Client: My target is a Sigma-70 family RNA polymerase sigma factor from Rhodobacterales: MPSRDTLGQEADAMKRYAITLTRNMDDADDLVQDCMERALRKWTLRKAGVPLRGWLFTMMRNLHVDRWRRQKRQTATQGDPESTAPVLPPNQDDHVELNKLLAHVMALPDDQRIALILVSVEGFTYGETAKTLGVPEGTVLSRVSRARAALRAATGDAAPKLRSVK
My starting design is a 69-residue minibinder: MTRRERRELRRRARRARREAERRFERLRRGELSEEESDRALYLYFELLIYGGNPDDESLRRFVRLVEED

Structure prediction before any mutation:
Amino acid sequence: MPSRDTLGQEADAMKRYAITLTRNMDDADDLVQDCMERALRKWTLRKAGVPLRGWLFTMMRNLHVDRWRRQKRQTATQGDPESTAPVLPPNQDDHVELNKLLAHVMALPDDQRIALILVSVEGFTYGETAKTLGVPEGTVLSRVSRARAALRAATGDAAPKLRSVK
Amino acid sequence: MTRRERRELRRRARRARREAERRFERLRRGELSEEESDRALYLYFELLIYGGNPDDESLRRFVRLVEED
């Protein structure tokens, strides 16, 4: 059984990743809670040598996909349920600038945003990210490269900034 | 903590948040190295997990992260 300190140390990372997946603060909290409960139940199934954070993130993504599919089935006539941008008041406790920055990241295509956050924020290698997402390393590389380019201002007169990423 | 110390912490926190925002703007303009860009994103996400009303301990930790850079 994992110690409370061990899982507690991962709570911040789990919340960051849950926000990345759900694009909604309340849904992110629910997802973290569900993932913590499942991790406790399945702890003895975790293979030796599997990093804890990667294992938790794989579990969290699977839970997220399952929840999305269930919601889609329940609302088929209305189309997909949609998580909106984070619900932070624009002018309370200096949240205005936080909301602007979040909007840029959350506007990225999902696959690009998720790969970027795993590599750039959570410090995963491309290999660890590939295993967590179930895609080839080359796919991770291209997603991260496109995400970084997309976060830059879109346009127009900028000299080409991208080079081959090795 | 005294009222003066809390006021000073809040002033430092506002400065730290503006610095994190400024780094993200530089990231968007292509002015940061890859390592600097990753750091800017990390600092931004540290703010998100507190929901915008961090307790004094969390706020002090965030201020330290920014100021020690």
């Amino acid at each position: 059984m994992p110690s409370r300190d061990t899982l507690g140390q991962e709570a911040d990372a789990m919340k960051r990743y849950a926000i990345t997946l759900t694009r909604n603060m309340d849904d992110a909290d629910d997802l973290v809670q569900d993932c913590m409960e499942r991790a406790l139940r399945k702890w003895t199934l975790r293979k030796a040598g599997v990093p804890l954070r990667g294992w938790l993130f794989t579990m969290m993504r699977n839970l997220h996909v399952d929840r999305w599919r269930r919601q889609k089935r329940q609302t088929a006539t209305q189309g997909d349920p949609e998580s909106t941008a984070p619900v932070l008041p624009p002018n309370q406790d200096d949240h205005v600038e936080l909301n602007k920055l979040l909007a840029h990241v959350m506007a990225l295509p999902d696959d690009q945003r998720i790969a970027l956050i795993l590599v750039s924020v959570e410090g995963f290698t491309y290999g660890e990210t590939a295993k967590t997402l179930g895609v080839p390393e080359g796919t991770v590389l291209s997603r991260v490269s496109r995400a970084r380019a997309a976060l830059r201002a879109a346009t127009g007169d900028a000299a080409p900034k991208l080079r081959s990423v090795k | 903590m005294t009222r003066r110390e809390r006021r000073e912490l809040r002033r430092r926190a506002r400065r730290a948040r503006r610095e994190a925002e400024r780094r993200f703007e530089r990231l968007r303009r292509g002015e940061l190295s890859e390592e600097e860009s990753d750091r800017a994103l990390y600092l931004y996400f540290e703010l998100l997990i507190y929901g915008g009303n961090p307790d004094d301990e969390s706020l002090r930790r965030f201020v330290r992260l920014v100021e020690e850079d």
How does it sit?

Consultant: Everything I describe, structures and outcomes alike, is computed, and real binding may differ. The binder's first helix lays E21, F24, L27 and R28 against a patch including target L101, H104, V105 and L151. Its second helix sets L41, Y42, Y44, F45 and L48 against a largely hydrophobic surface around target L102, L116 and V121. On either side, binder E34 and D38 pair with target R148, and binder E46 with target R16. Each step is compared with the working design, the best so far.

Client: Binder F45 rests against target R16, V105, M106, I117 and V121. Rate F45L as a change to binding.

Consultant: Very harmful, the prediction says. No reliable pose emerges. In this design, the smaller leucine may leave too much of the ring's space empty.

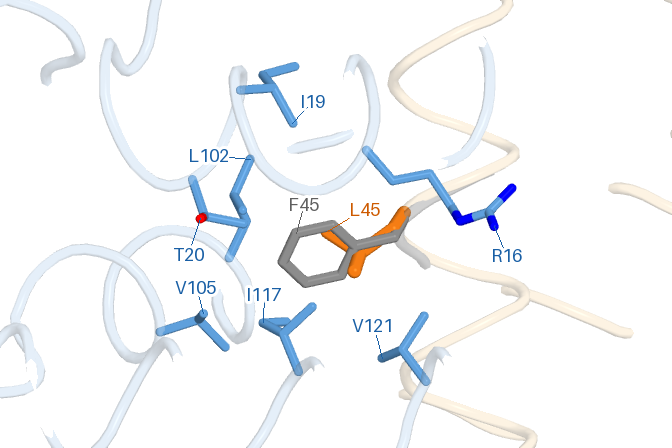
F45L near target R16, V105, I117 and V121, with the old side chain gray, the new one orange and target residues blue. Dashes in these pictures mark polar contacts in a single prediction; the text counts only contacts that most of the models share.

Client: Binder E34 forms a salt bridge with target R148. If I drop E34W from the panel, do I miss a better binder?

Consultant: No, drop it; predicted binding falls sharply, with no dependable placement. Tryptophan presumably cannot replace the attraction between acid and arginine.

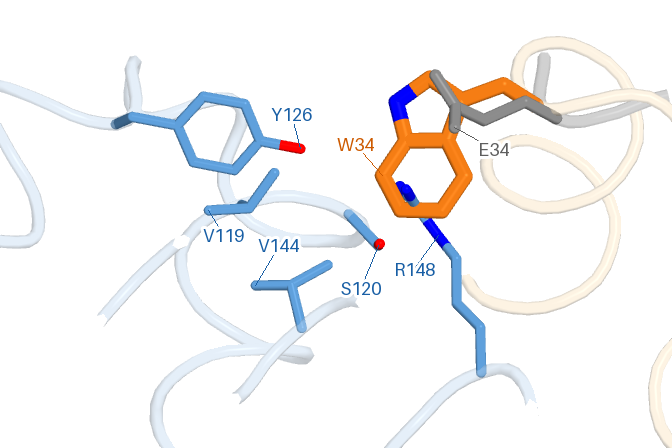
E34W overlaid on the earlier pose, near target S120, Y126 and R148.

Client: Binder R28 touches target H104 and hydrogen-bonds to the backbones of L151 and A153. Is R28L harmful or helpful?

Consultant: Helpful, by the prediction, and it enters the working design. Leucine nestles against target H104, L151 and T155, and its backbone hydrogen-bonds to T155. This patch seems to reward compact hydrophobic packing over arginine's polar reach.

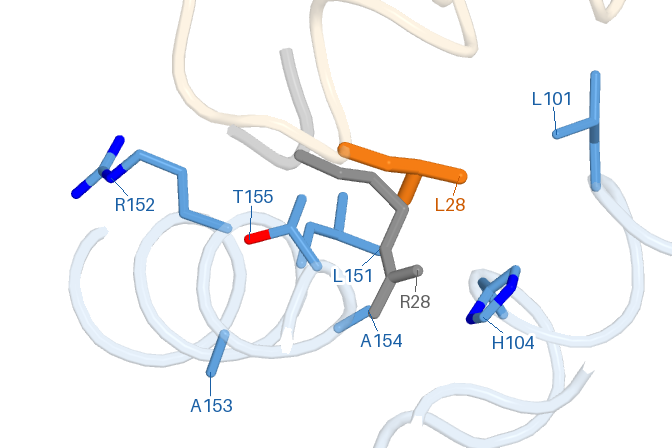
R28L among target H104, L151, A153 and T155.

Client: Binder R61, on the third helix, now has a salt bridge with target D12. Real talk, is R61Y bad news?

Consultant: Yes, predicted binding suffers. Tyrosine finds no lasting contact, and binder I49 also loses touch with D12. The charge pair probably helps secure this edge.

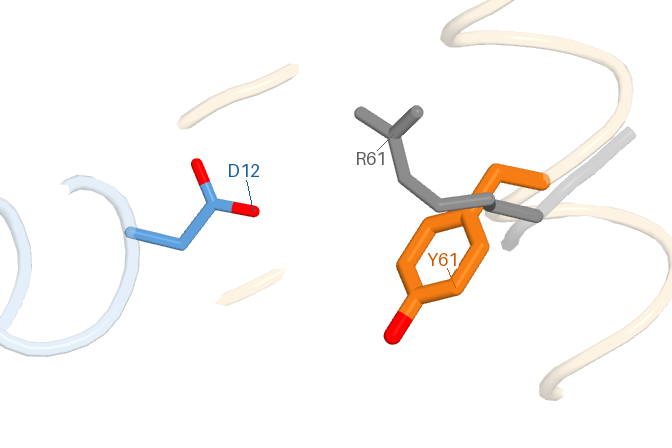
R61Y beside target D12.

Client: Back to binder L28, against target H104, L151 and T155. How would you rate L28E?

Consultant: Most likely very harmful: the modelled complex has no convincing pose. Pressing a carboxylate against a largely nonpolar patch probably costs too much in lost water.

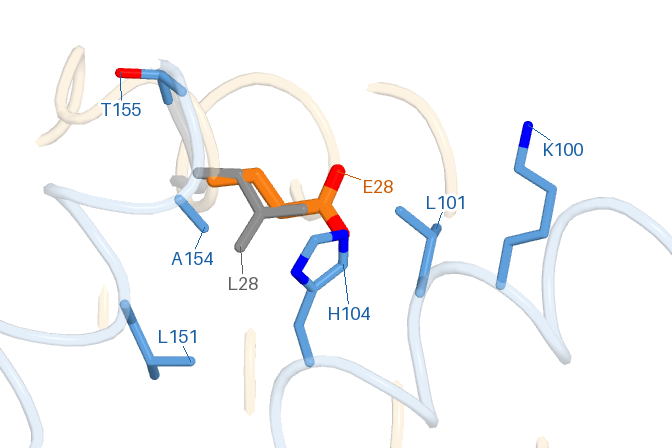
L28E overlaid on the earlier pose, near target L101, H104, L151 and T155.

Client: Binder I49 lies against target D12, K15 and R16. Would skipping I49Y lose me anything?

Consultant: No, expect much weaker binding. Tyrosine only grazes R16, and the bridge from binder R61 to target D12 disappears. The ring may be too bulky to lie where isoleucine does.

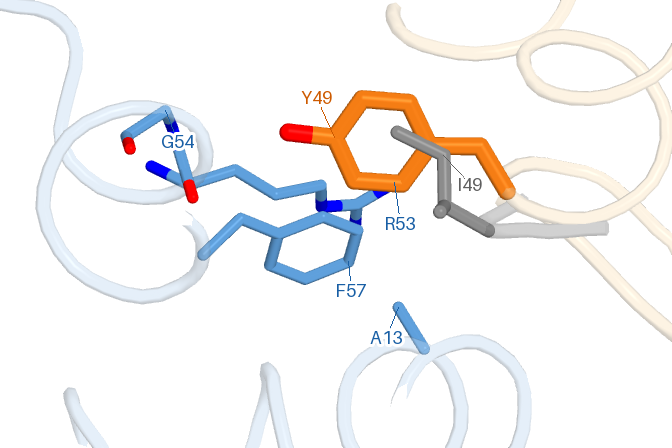
I49Y with the old binder overlaid on the new pose, near target A13, R53, G54 and F57.

Client: At binder E34, still paired with target R148, does E34L hurt or help?

Consultant: It hurts predicted binding badly, leaving no trustworthy pose. Since leucine fares like tryptophan, lost charge is a likelier cause than excess bulk.

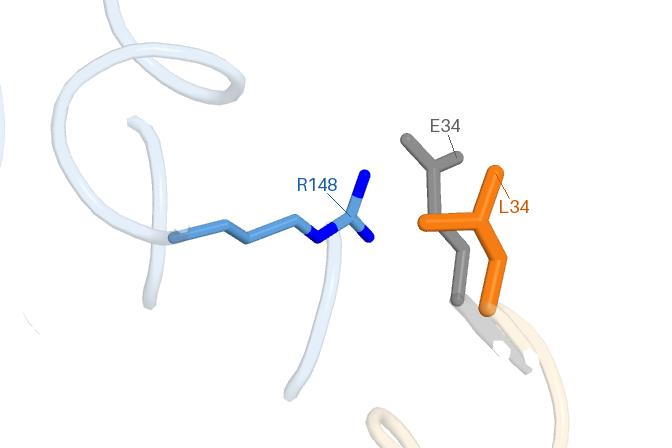
E34L beside target R148.

Client: L28F puts a ring where the binder's leucine meets target H104, L151 and T155. Is that bad news?

Consultant: Yes, binding is predicted to decline. Phenylalanine touches target L101, L151 and T155, but gives up H104, while binder E21, F24 and L27 each lose a contact. Its bulk may nudge the first helix out of place.

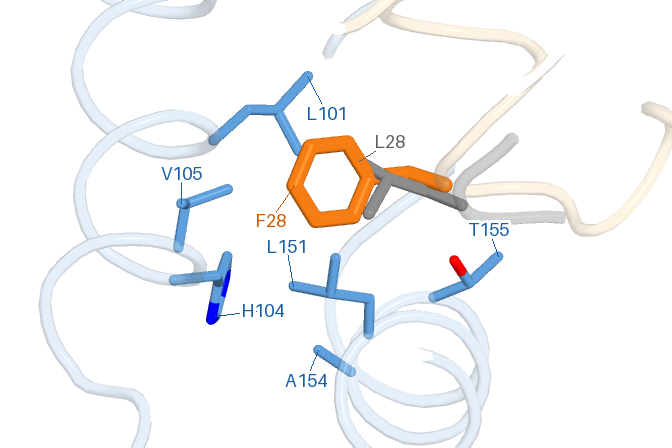
F28 replacing leucine near target L101, H104, L151 and T155.

Client: Binder F45 currently touches target R16, V105, I117 and V121. What's your rating of F45Q?

Consultant: Strongly harmful in the prediction. The binder adopts a different pose, with glutamine just brushing V121. A polar amide probably suits this hydrophobic surface poorly.

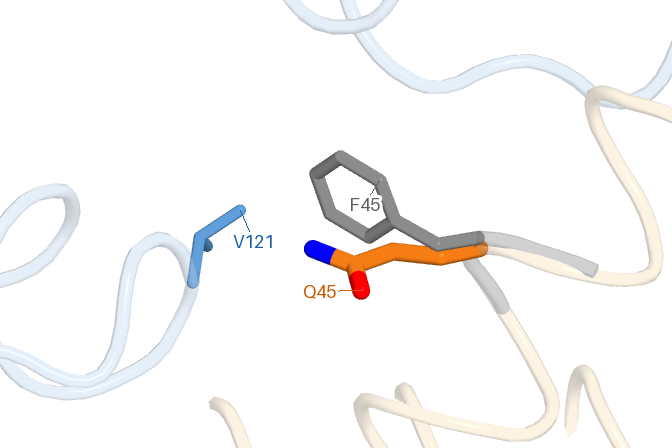
F45Q near target V121, with the old binder overlaid on the new pose.

Client: Binder L41 leans on target L116. I'm tempted to drop L41I; would I miss an improvement?

Consultant: No, predicted binding declines. Isoleucine touches both L116 and V121, yet binder R61 loses its bridge to target D12. Branching nearer the backbone may disturb the helix's seating, though the local contacts don't explain the decline.

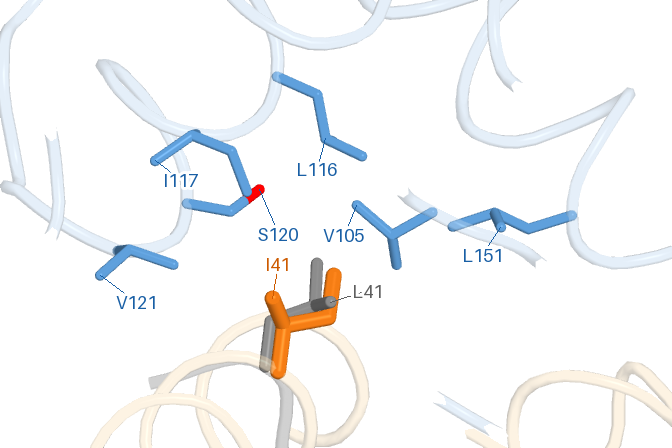
L41I among target L116, I117, S120 and V121.

Client: Binder G52, in a loop, only skims target N91 and H95. Is G52S harmful or helpful?

Consultant: Neither, apparently; predicted binding is about the same, and glycine stays. Serine merely skims target M25 and P89 instead, so neither residue seems to contribute much.

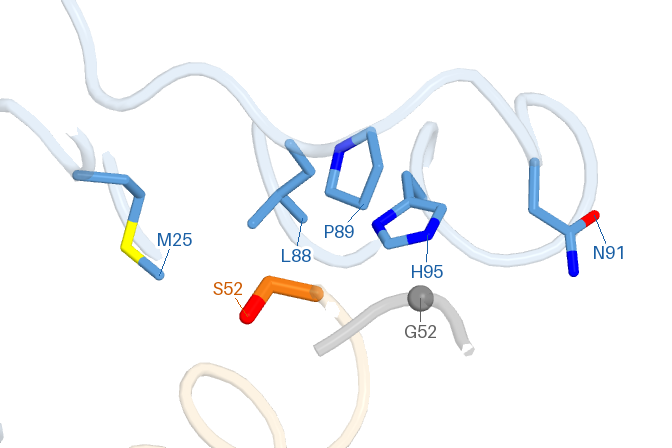
G52S near target M25, P89, N91 and H95.

Client: Binder Y44 contacts target L98, L101 and L102, hydrogen-bonding to the backbones of L98 and L102. Frankly, is Y44F bad news?

Consultant: No, good news: predicted binding rises, and the change carries forward. Phenylalanine keeps L101 and L102, while binder R17 gains a salt bridge with target D94 and binder E21 reaches L98. Among these leucines, the hydroxyl may cost more to bury than its hydrogen bonds repay.

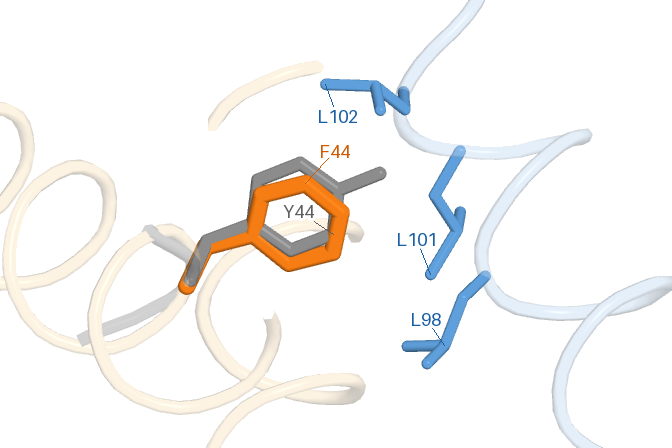
Y44F against target L98, L101 and L102.

Client: Binder D38 hydrogen-bonds to target S120 and forms a salt bridge with R148. Rate D38N.

Consultant: Very harmful, most likely, going by the prediction. Asparagine hydrogen-bonds to both, but the salt bridge is gone, the pose shifts and binder Y50 loses target D12. With the shape so similar, charge appears to be what matters.

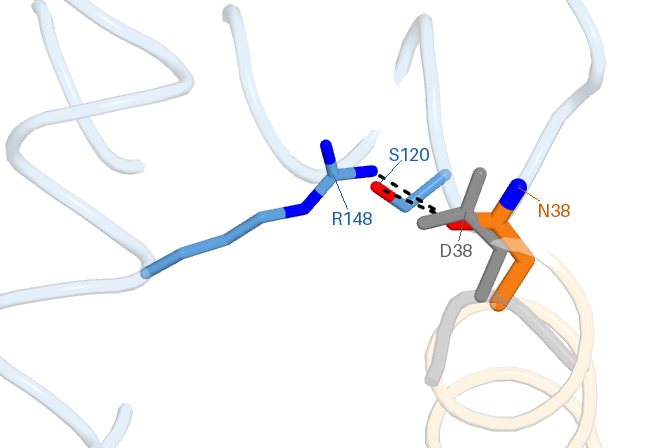
D38N beside target S120 and R148.

Client: In the present working design, binder F45 touches target R16, T20 and I117. Would leaving out a repeat of F45L cost me a better binder?

Consultant: Yes, keep it; it is now predicted to bind better and joins the working design. Leucine contacts target R16 and V121, while binder E25 gains target L101, Y42 gains R16 and L48 gains I19. The background now includes R28L+Y44F, which may seat the helices so that a smaller side chain fits. I can't tell whether the reversal needs one change or both.

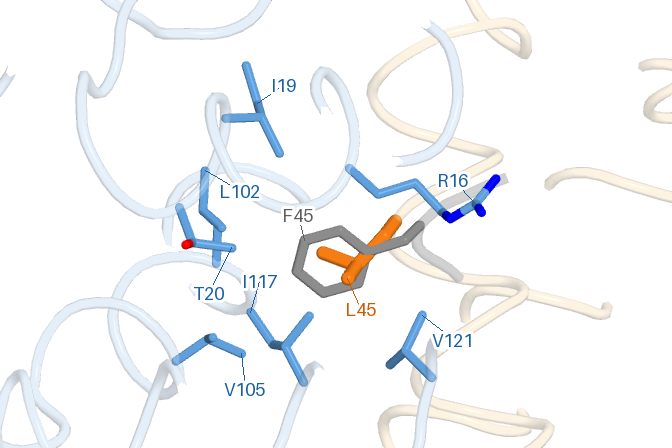
F45L among target R16, I19, T20, I117 and V121.

Client: Binder D38 still holds target S120 and R148. Is D38V a help or a harm?

Consultant: A large harm to predicted binding. The binder takes another pose, with valine against target H95. Valine offers neither charge nor side-chain hydrogen bonds, which probably releases this anchor.

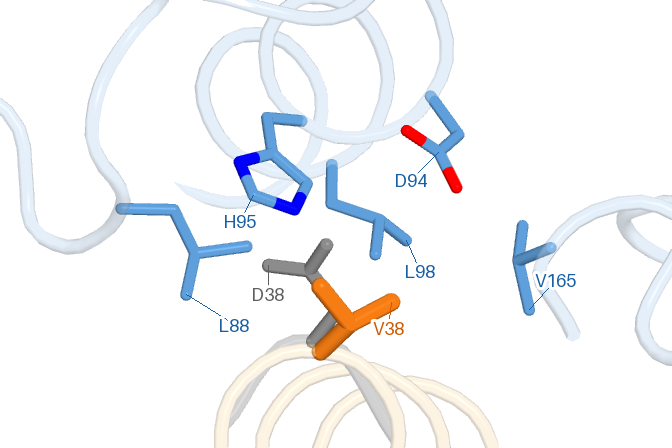
D38V with the old binder overlaid on the new pose, near target D94, H95 and L98.

Client: Binder L28 sits against target H104 and L151, its backbone bonded to T155. Does L28Q spell trouble?

Consultant: Yes, predicted binding suffers greatly. Glutamine hydrogen-bonds to H104 and keeps the backbone bond, but leucine's packing goes, and binder E21, F24 and E25 each lose a contact. A hydrogen bond seems a poor trade for that fit.

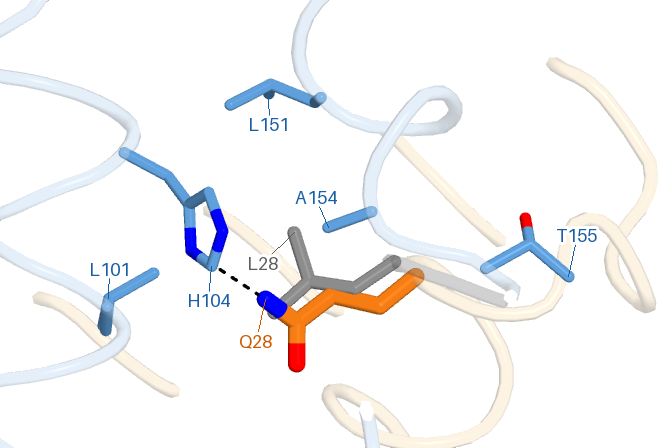
L28Q near target H104, L151 and T155.

Client: Binder F44 covers target L101 and L102. How does F44V rate?

Consultant: Harmful, by the prediction. Valine retains only L102, and binder E25 ends up near the like-charged target E97. Valine is probably too short to span both leucines.

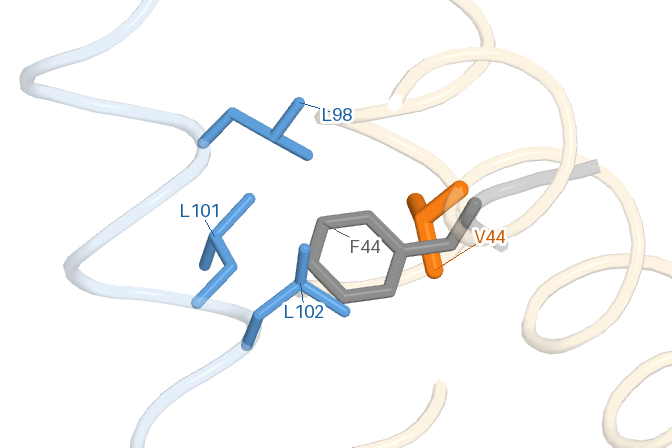
F44V beside target L98, L101 and L102.

Client: Binder R29 makes only glancing contact with target R152 and T155. Would dropping R29W mean missing a better binder?

Consultant: No, drop it; predicted binding is far weaker. Tryptophan does settle against T155, so the contacts leave this loss unexplained.

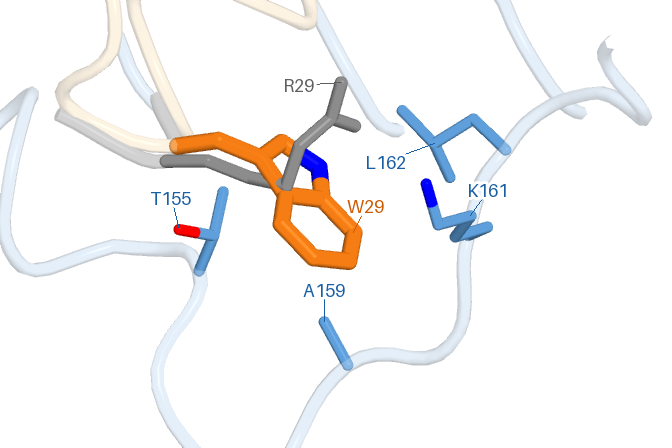
R29W near target T155, A159, K161 and L162.

Client: Which design comes out best?

Consultant: The one carrying R28L+Y44F+F45L, predicted to bind far better than the start, with a confidently modelled interface: MTRRERRELRRRARRARREAERRFERLLRGELSEEESDRALYLFLELLIYGGNPDDESLRRFVRLVEED

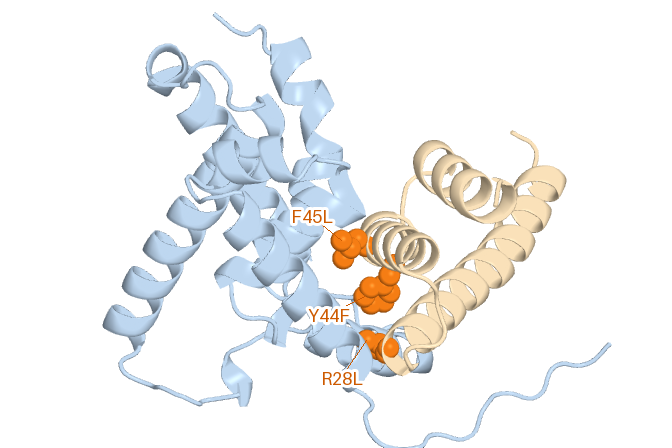
The whole final complex, with the target pale blue, the binder pale orange and side chains differing from the start as orange spheres.

Client: So what does this target want from a binder?

Consultant: The predictions favor a well-fitted hydrophobic center with charge pairs around it. On the binder, that means leucine at 28 against target H104 and L151, phenylalanine at 44 across L101 and L102, leucine at 41 against L116 and V121, and isoleucine at 49 along K15 and R16. Position 45 favors a hydrophobic residue whose size depends on the background, with leucine preferred once L28 and F44 are present. Binder F24, L27 and L48 extend this surface, though no step tests them.

The predictions also favor acids at binder 34 and 38 facing target R148, and arginine over tyrosine at 61, near target D12. They disfavor neutralizing either acid, putting glutamate or glutamine at 28 or glutamine at 45, shrinking 44 to valine, and adding aromatic bulk at 28, 29 or 49.